Designing a nanobody against a DUF4258 protein

An exposed phenylalanine sits on a helix of the DUF4258 domain-containing protein from the Terrabacteria group, our target. It belongs to a hydrophobic patch with lysines around its rim, and this is the site the nanobody faces.

Target sequence: MDIKQIRNKILTGEWVLSQHARKRAGQRCVKNFEIVIAIANGEILENYPEDQRGHSCLVLGYTKDGKALHAVCGFDPCGTLVIITVYFPEPPKWKDPKTRGKDV

Starting nanobody: QVQLQESGGGLVQPGGSLRLSCAASGFTSSDTIMSWVRQAPGEGREWVSSIDNDGGFTYYDDSVKGRFTIARDNVKNTLYLLMDSLKSDDTAVYYCTTGSINDNGVFNRGVWGQGTQVTVSS

Modelled complex:
């Protein structure tokens, strides 16, 4: 997974939210615009090359107001970016936006 | 209904400059990213530049960074692309697009302008 490819897709509108990601965004009142901003300025924290749906990765980015957002991203067979899930990294699972709490 | 109309394209020599405009009309959310995308003959669409809702974040493809400047005027609902130091590789139809807050992707997929031709030739 390449952050440049992800950034290009999110900025050209060649992306979709999964049904799960849409539900999570709605529950947290995260607008699609904020997801786009966070991914556009984001970095890859973890790669999941053996996902059943193909390769996926965890992107850390920040909303316009500076809140850390995690997005799990992958590509479908047509090259469309799929936002599989979104959430705010919080304790105890995440010690900080980059560090898993259980491993520390 | 959002409608987009590009203008400002034309024929220019290498090293020249052009300013593209995109007039947006209809319903447009203030949380919308606007973008320029170009397509050369026989090629796929290539993202060029994007700007967030208030201009705080601008994004450029590496091929145009330092030569192109994106800007928007939210009072006039107009997007601009200032193109300097034009090269033959910049020859394409340039489209503007805008996103939506509440669909399954950015509005880019649903609303495109007709495009404006930019030709850079010696």
């Amino acid at each position: 997974m390449d952050i440049k490819q992800i950034r290009n897709k999110i900025l050209t509108g060649e992306w979709v939210l999964s049904q799960h990601a849409r539900k999570r965004a709605g529950q947290r009142c995260v607008k699609n615009f904020e997801i786009v901003i966070a991914i556009a300025n984001g970095e890859i924290l973890e790669n999941y090359p053996e996902d059943q749906r193909g390769h996926s990765c965890l992107v850390l980015g920040y909303t316009k107001d500076g809140k850390a957002l995690h997005a799990v991203c992958g590509f479908d067979p047509c090259g469309t970016l799929v936002i599989i899930t979104v959430y705010f990294p919080e304790p105890p699972k995440w010690k900080d936006p980059k560090t898993r709490g259980k491993d520390v | 209904q959002v409608q987009l109309q590009e203008s400002g394209g034309g024929l220019v020599q290498p090293g020249g400059s052009l300013r593209l405009s995109c007039a947006a009309s209809g319903f447009t959310s203030s949380d919308t990213i606007m973008s320029w995308v170009r397509q050369a003959p026989g090629e796929g669409r290539e993202w060029v530049s994007s700007i967030d809702n208030d201009g705080g974040f601008t994004y450029y493809d590496d091929s145009v960074k330092g030569r192109f400047t994106i800007a928007r005027d939210n009072v006039k609902n107009t997007l601009y692309l200032l193109m300097d130091s034009l090269k033959s590789d910049d020859t394409a139809v340039y489209y503007c697009t805008t996103g939506s807050i509440n669909d399954n992707g950015v509005f880019n997929r649903g609303v495109w302008g007709q495009g404006t031709q930019v030709t850079v030739s010696s």

Residues are numbered sequentially along each chain, not by an antibody scheme. All structures and outcomes here come from a computer model, not an experiment.

At the start, the binder's CDR1 loop lies against that phenylalanine, target F33, while CDR2 meets target K64 and CDR3 reaches target G13 and N32. Each round mutates the reference, the best binder so far, and is compared with it. Mutations carry forward only when the variant ranks better.

1. What happens with I33L, D54T and N102Y together? Prediction: the variant ranks worse. In the reference, binder I33 rests on target F33 and V36, binder D54 forms a salt bridge with target K64, and binder N102 grazes target N32. The variant cannot be placed reliably, so its contacts are unknown and no single mutation can be blamed.

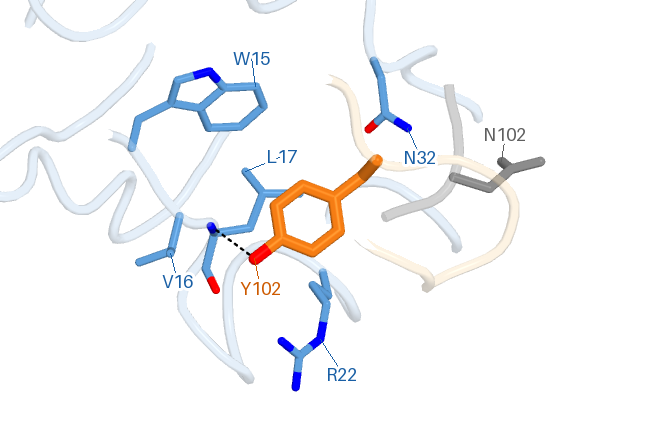
N102Y near target W15, R22 and N32, with the old side chain gray, the new one orange and target residues blue. Only one of the repeated predictions is pictured each time, with dashes for its possible hydrogen bonds; the text counts only contacts that most of the models share.

2. What does N104Y do in CDR3? Prediction: the ranking is essentially unchanged. The asparagine only brushes target R22, whereas the tyrosine hydrogen-bonds to it through the binder's backbone, and binder F107 gains contact with target V16. A backbone bond needs no particular side chain, so the ring itself may add little.

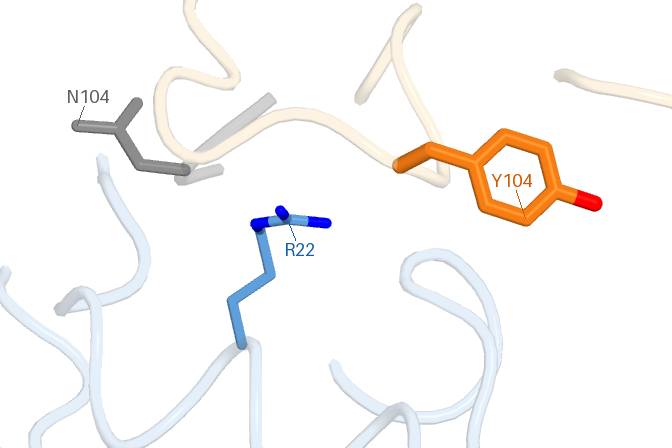
N104Y beside target R22.

3. How do S35I, N53L and F57E fare? Prediction: the effect is strongly negative, and no dependable pose emerges. Beforehand, binder S35 hydrogen-bonds to the backbone of target L11, binder N53 touches target F33 and bonds to K64, and binder F57 covers target I37 and K64. Removing polar groups and bringing a charge to a hydrophobic surface could each hurt, but this round cannot separate them.

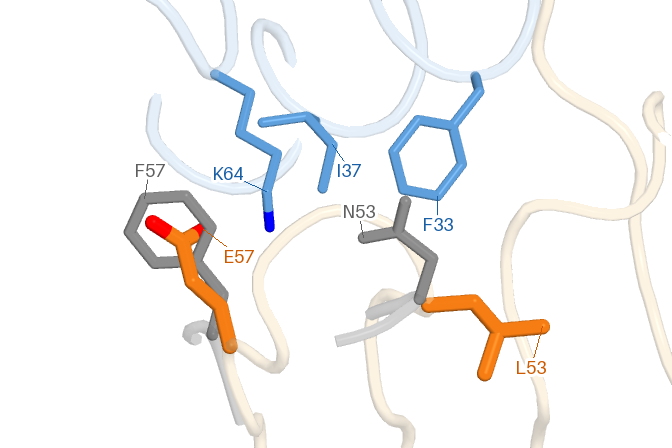
F57E and N53L with target F33, I37 and K64.

4. What about I33L alone? Prediction: it ranks worse. The isoleucine fits against target F33 and V36, while the leucine variant has no reliable placement. The two residues share size and hydrophobicity, so the position of the branch probably matters. This mutation could be enough to explain round 1, though that does not clear its companions.

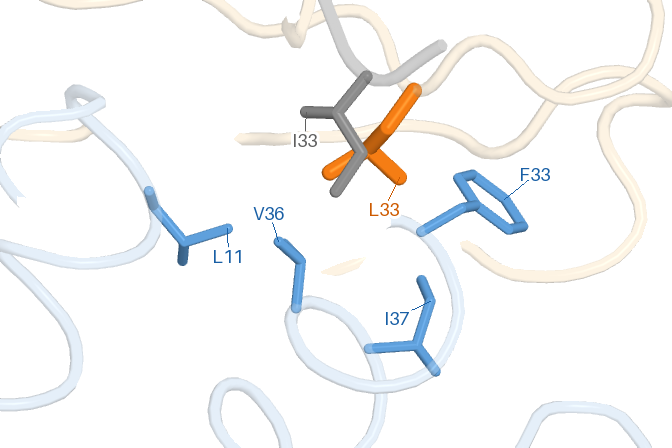
I33L among target L11, F33, V36 and I37.

5. What follows from G99Q, N104Y and G105Y in CDR3? Prediction: modelled binding is greatly improved, and all three enter the reference. Binder G99 has no stable contact, but Q99 hydrogen-bonds to target W15 and the backbone of target I10 and L11, and lies against target G13. Binder Y104 loses the asparagine's faint contact with target R22, and position 105 goes from grazing target W15 to grazing R22 and N32. Binder I33 and S50 also gain target L11, and binder F57 gains target N41. Glutamine, whose amide both donates and accepts hydrogen bonds, is a plausible contributor, but is not isolated here.

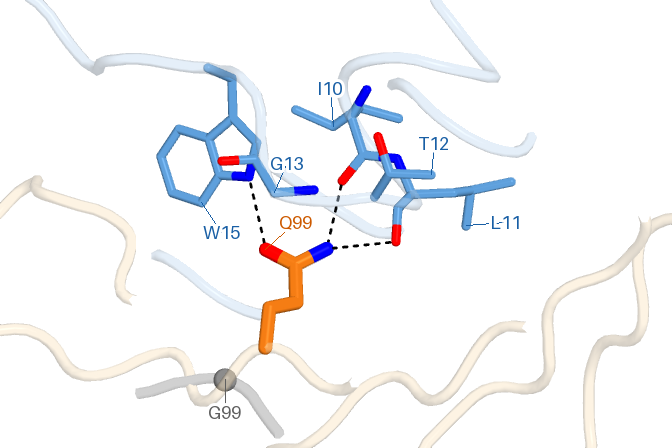
G99Q with target I10, L11, T12, G13 and W15.

6. How does Q99V compare? Prediction: it ranks far worse. Valine touches target T12 and G13, but its short hydrocarbon side chain cannot replace glutamine's bonds to target I10, L11 and W15. Binder D31 also leaves target F33, and binder F57 and Y59 leave target N41. This single mutation suggests that the target's exposed backbone favors a polar partner with reach.

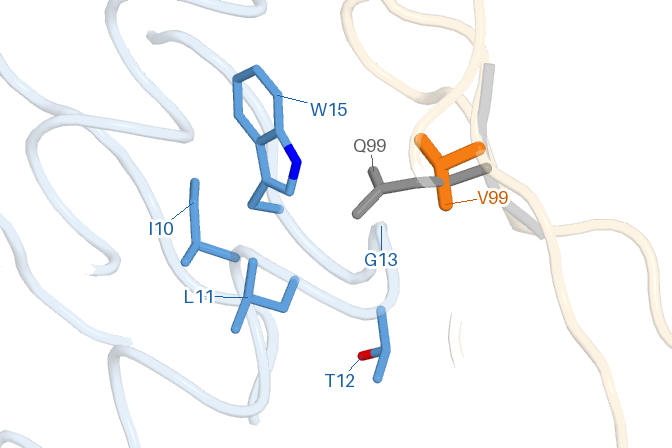
Q99V with target I10, L11, T12, G13 and W15.

7. Where do F57S, Y105Q and N108F leave the design? Prediction: expected binding is reduced. Binder F57 lies across target I37, N41 and K64, whereas serine scarcely reaches K64. Binder Q105 keeps only a light touch on target N32, and F108 loses the asparagine's marginal contacts with target G13 and W15. New packing appears on target R7, T12 and I37, but other contacts go, including binder N53's bond to target K64. Losing the ring at 57 is one likely cost, unproven in this combination.

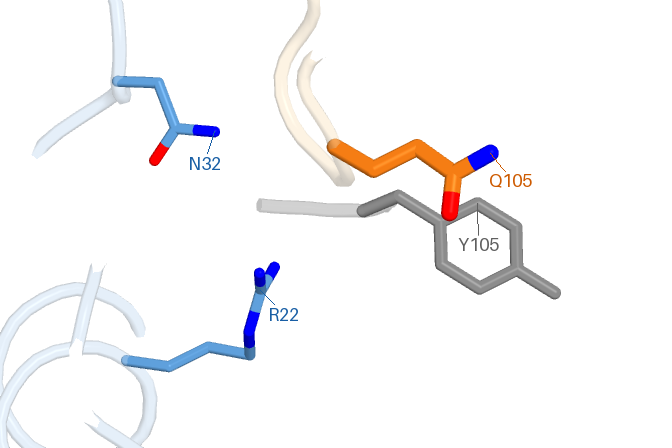
Y105Q near target R22 and N32.

8. What is the effect of Y104I? Prediction: it ranks about level with the reference. The tyrosine has no lasting contact here, and isoleucine makes a backbone hydrogen bond to target R22. As in round 2, that bond brings no evident gain, and Y104 stays.

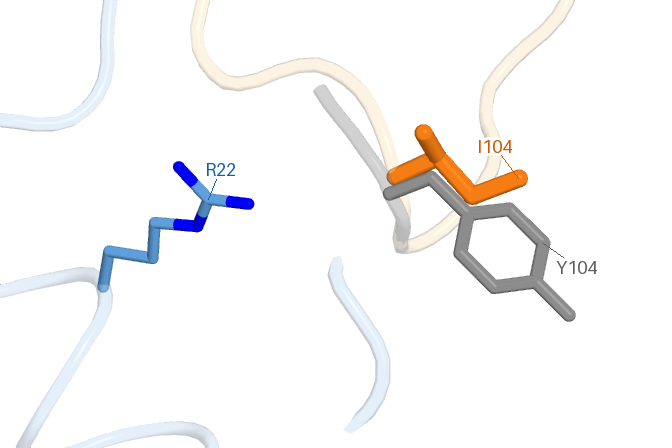
Y104I beside target R22.

9. What comes of S50Q, Y104Q and V106D? Prediction: computed binding is sharply reduced, and the model finds no trustworthy arrangement. In the reference, binder S50 sits against target L11, binder V106 skims target N32, and Y104 has no steady partner. Because position 104 has tolerated changes, crowding at 50 or the new charge at 106 seems the likelier cause.

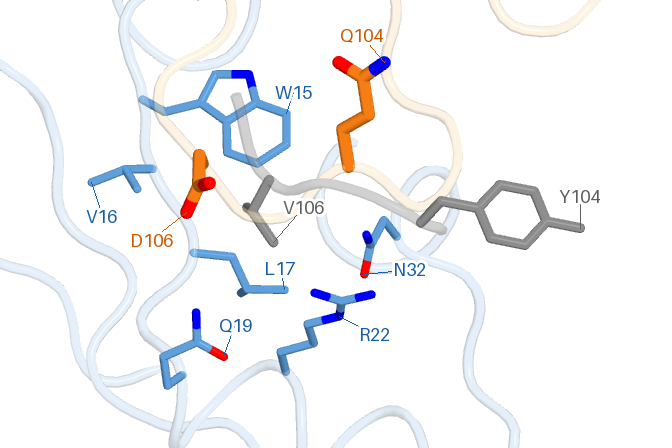
Y104Q and V106D near target W15, Q19, R22 and N32.

10. How does the design respond to T32I in CDR1? Prediction: there is no clear change. Both side chains only graze target F33, so the added hydrophobic surface apparently finds little to cover. Binder F57 and Y59 lose their contacts with target N41, which suggests those are dispensable.

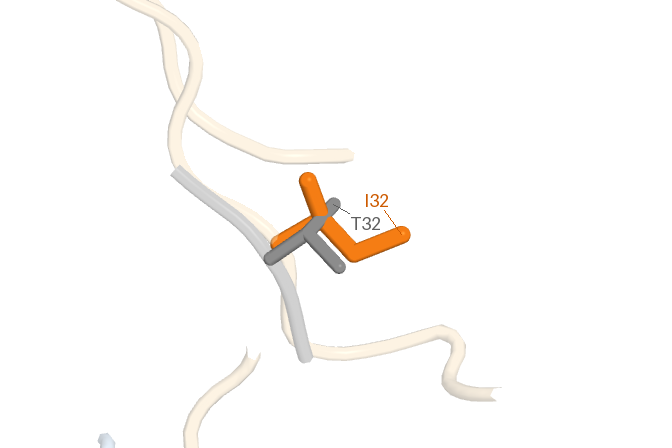
T32I on the binder.

11. What does Y59V do in CDR2? Prediction: the effect is neutral. Tyrosine rests on target L11, A40 and N41 and hydrogen-bonds to N41, while valine just reaches L11 and A40. Binder N53 loses target F33 and K64, binder F57 loses K64 too, and binder W47 gains target R7. The contacts do not explain why these losses cost so little.

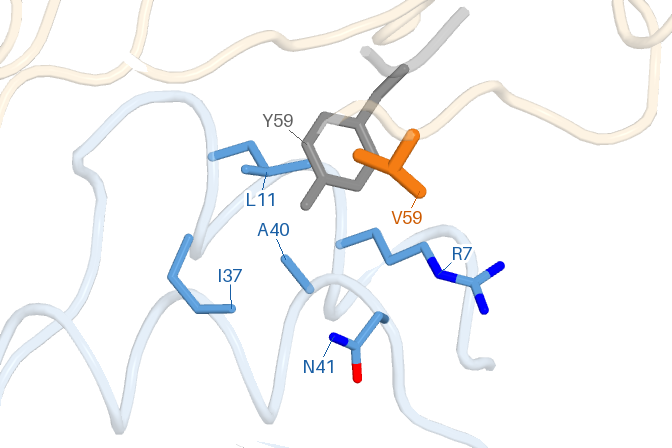
Y59V with target R7, L11, I37, A40 and N41.

12. And G110A in CDR3? Prediction: it ranks better and becomes the reference. Glycine has no consistent contact, whereas alanine lightly touches target T12, and binder D31 gains a salt bridge with target K31. So faint a touch hardly explains the gain. Alanine restricts the backbone more than glycine does and may help hold the loop in a useful shape.

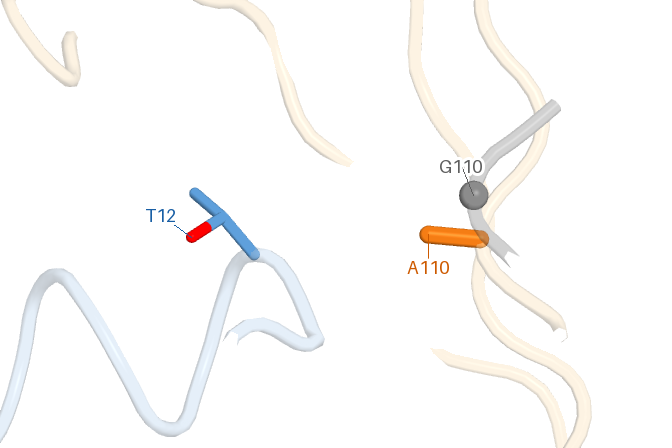
G110A beside target T12.

13. How does Y104W fare? Prediction: modelled binding is unchanged. In this reference the tyrosine brushes target R22, and tryptophan finds no stable partner. Asparagine, tyrosine, isoleucine and tryptophan have now behaved alike in single swaps, as expected of a position at the edge of the interface.

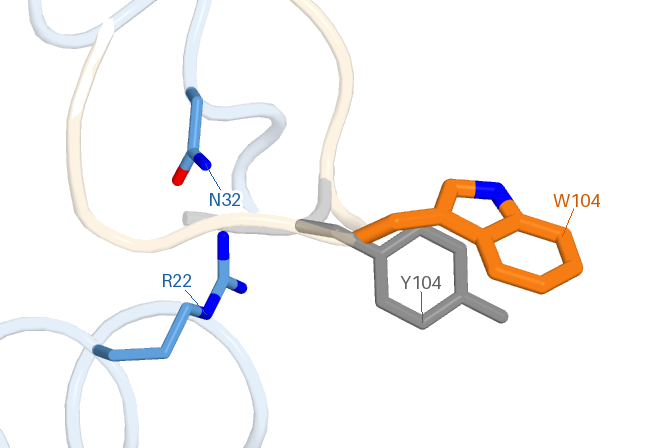
Y104W near target R22 and N32.

14. What happens with S50P, N53L and D103E? Prediction: the variant ranks far worse. Binder P50 still meets target L11, and binder E103 keeps the aspartate's contact with target K31 and its bond to the backbone of N32, adding packing on N32. Binder L53, however, loses target F33 and K64. The bonds from binder S35 to target L11 and from binder Q99 to target W15 also vanish, as does binder I101's contact with W15. New contacts with target R7 and A40 apparently do not compensate. Either the missing amide at 53 or a backbone distorted by proline could contribute.

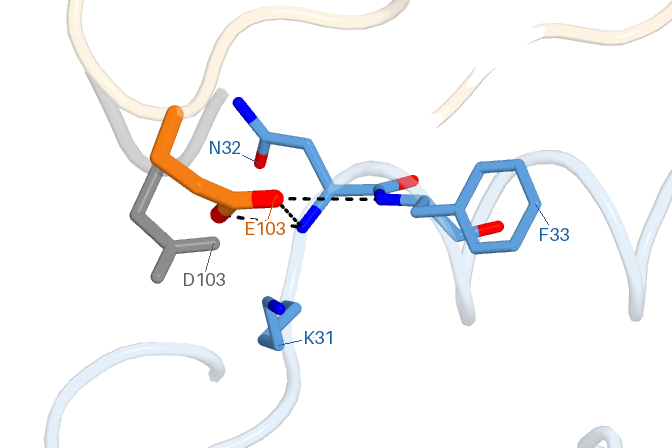
D103E with target K31, N32 and F33.

15. What does D52E do? Prediction: the effect is negative. Glutamate keeps the salt bridge to target K64 and adds contact with target I37, but binder N53 loses its hold on target F33 and K64. The longer side chain may disturb its neighbor. Those N53 contacts disappear without penalty in round 11, however, so they are at most part of the explanation.

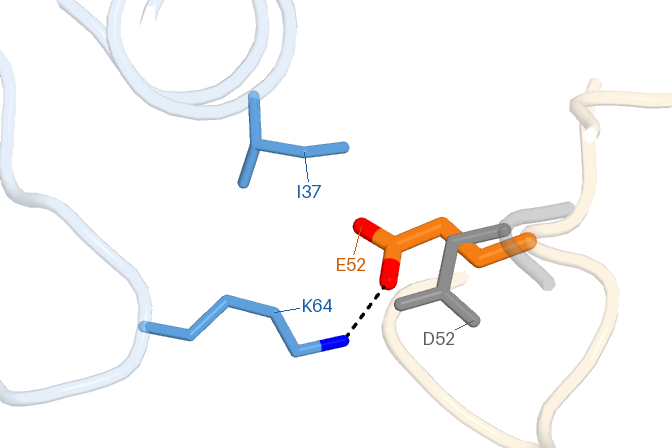
D52E with target I37 and K64.

16. Where does Q99F rank? Prediction: it ranks worse than the reference. The ring spreads over target L11, T12, G13 and W15 but offers none of glutamine's hydrogen bonds. Binder D31, I33 and I101 also lose target K31, F33 and W15, respectively. Together with Q99V, this suggests that hydrophobic contact, from a small side chain or a large one, is a poor substitute for the amide.

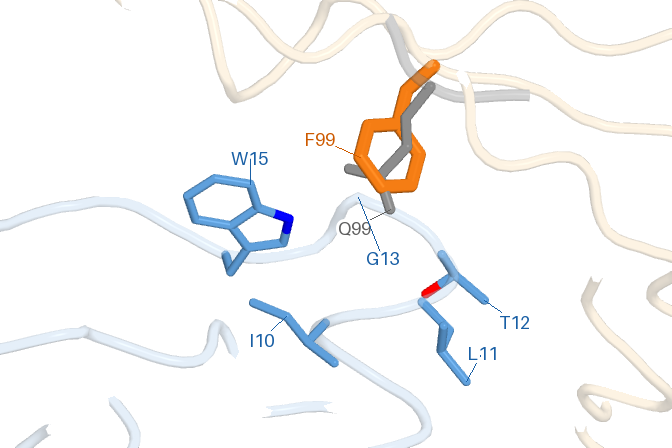
Q99F with target I10, L11, T12, G13 and W15.

17. What follows from T32L, S35F and N102L? Prediction: expected binding is greatly reduced, leaving the pose uncertain. In the reference, binder T32 grazes target F33, binder S35 bonds to the backbone of target L11, and binder N102 bonds through its own backbone to target N32. A bulky ring replacing the small hydroxyl side chain at 35 is a reasonable suspect, though the other mutations may share the blame.

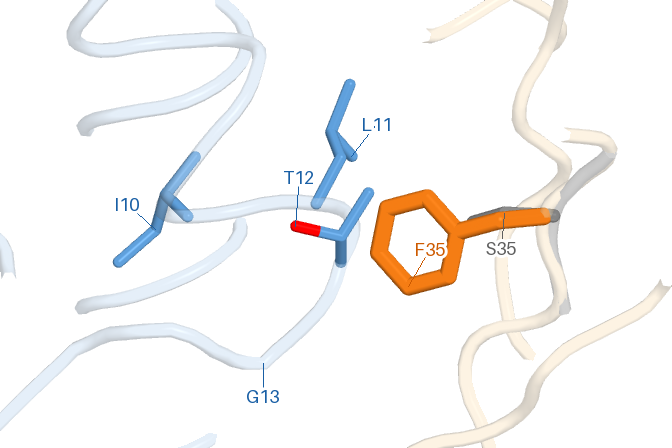
S35F near target I10, L11, T12 and G13.

18. How do T32L, F57Y and I101L compare? Prediction: the effect is large and negative. Binder L32 loses a faint touch on target F33, while binder Y57 keeps the packing on target I37 and K64. Binder I101 spans target W15, N32, F33 and V36, but leucine retains only F33 and V36. Although binder I33 gains target V36, binder D31 and D103 lose contacts with target K31, and binder N102 loses its bond to target N32. Altered branching at 101 may shift CDR3, but that mutation is not tested alone.

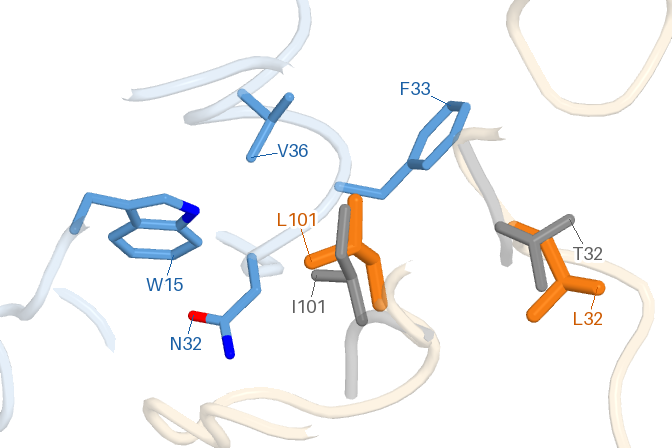
I101L and T32L with target W15, N32, F33 and V36.

The best design is the reference from round 12, carrying G99Q, N104Y, G105Y and G110A. It ranks far better than the start, and its interface is predicted with moderate confidence.

Final nanobody: QVQLQESGGGLVQPGGSLRLSCAASGFTSSDTIMSWVRQAPGEGREWVSSIDNDGGFTYYDDSVKGRFTIARDNVKNTLYLLMDSLKSDDTAVYYCTTQSINDYYVFNRAVWGQGTQVTVSS

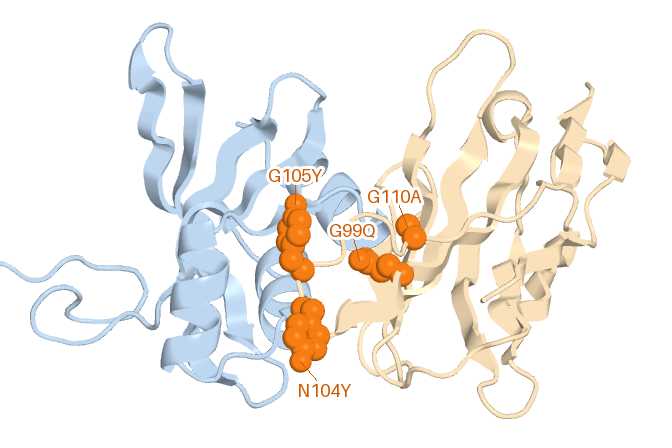
The whole final complex, with the target pale blue, the binder pale orange and side chains that differ from the start as orange spheres.

For this target, the predictions favor closely fitted packing combined with hydrogen bonds to exposed backbone. The clearest preference is glutamine at binder 99, which reaches target W15 and the backbone of I10 and L11. Single mutations also support isoleucine over leucine at binder 33, against target F33, aspartate over glutamate at binder 52, opposite target K64, and alanine over glycine at binder 110.

Combined mutations give weaker support for keeping the small binder residues S35 and S50 beside target L11, polar N53 and acidic D54 near target K64, aromatic F57 over target I37, and I101 against target W15, F33 and V36. At the rim of the final model, binder D31 and D61 pair with target K31 and K4, though neither is tested by mutation.

Binder position 104 accepts varied side chains, and T32I and Y59V are tolerated. The predictions argue against hydrophobic replacements at 99 and, less certainly, added bulk beside target L11. They also advise caution with conservative swaps in the core, where keeping the same charge or hydrophobicity does not ensure the same fit.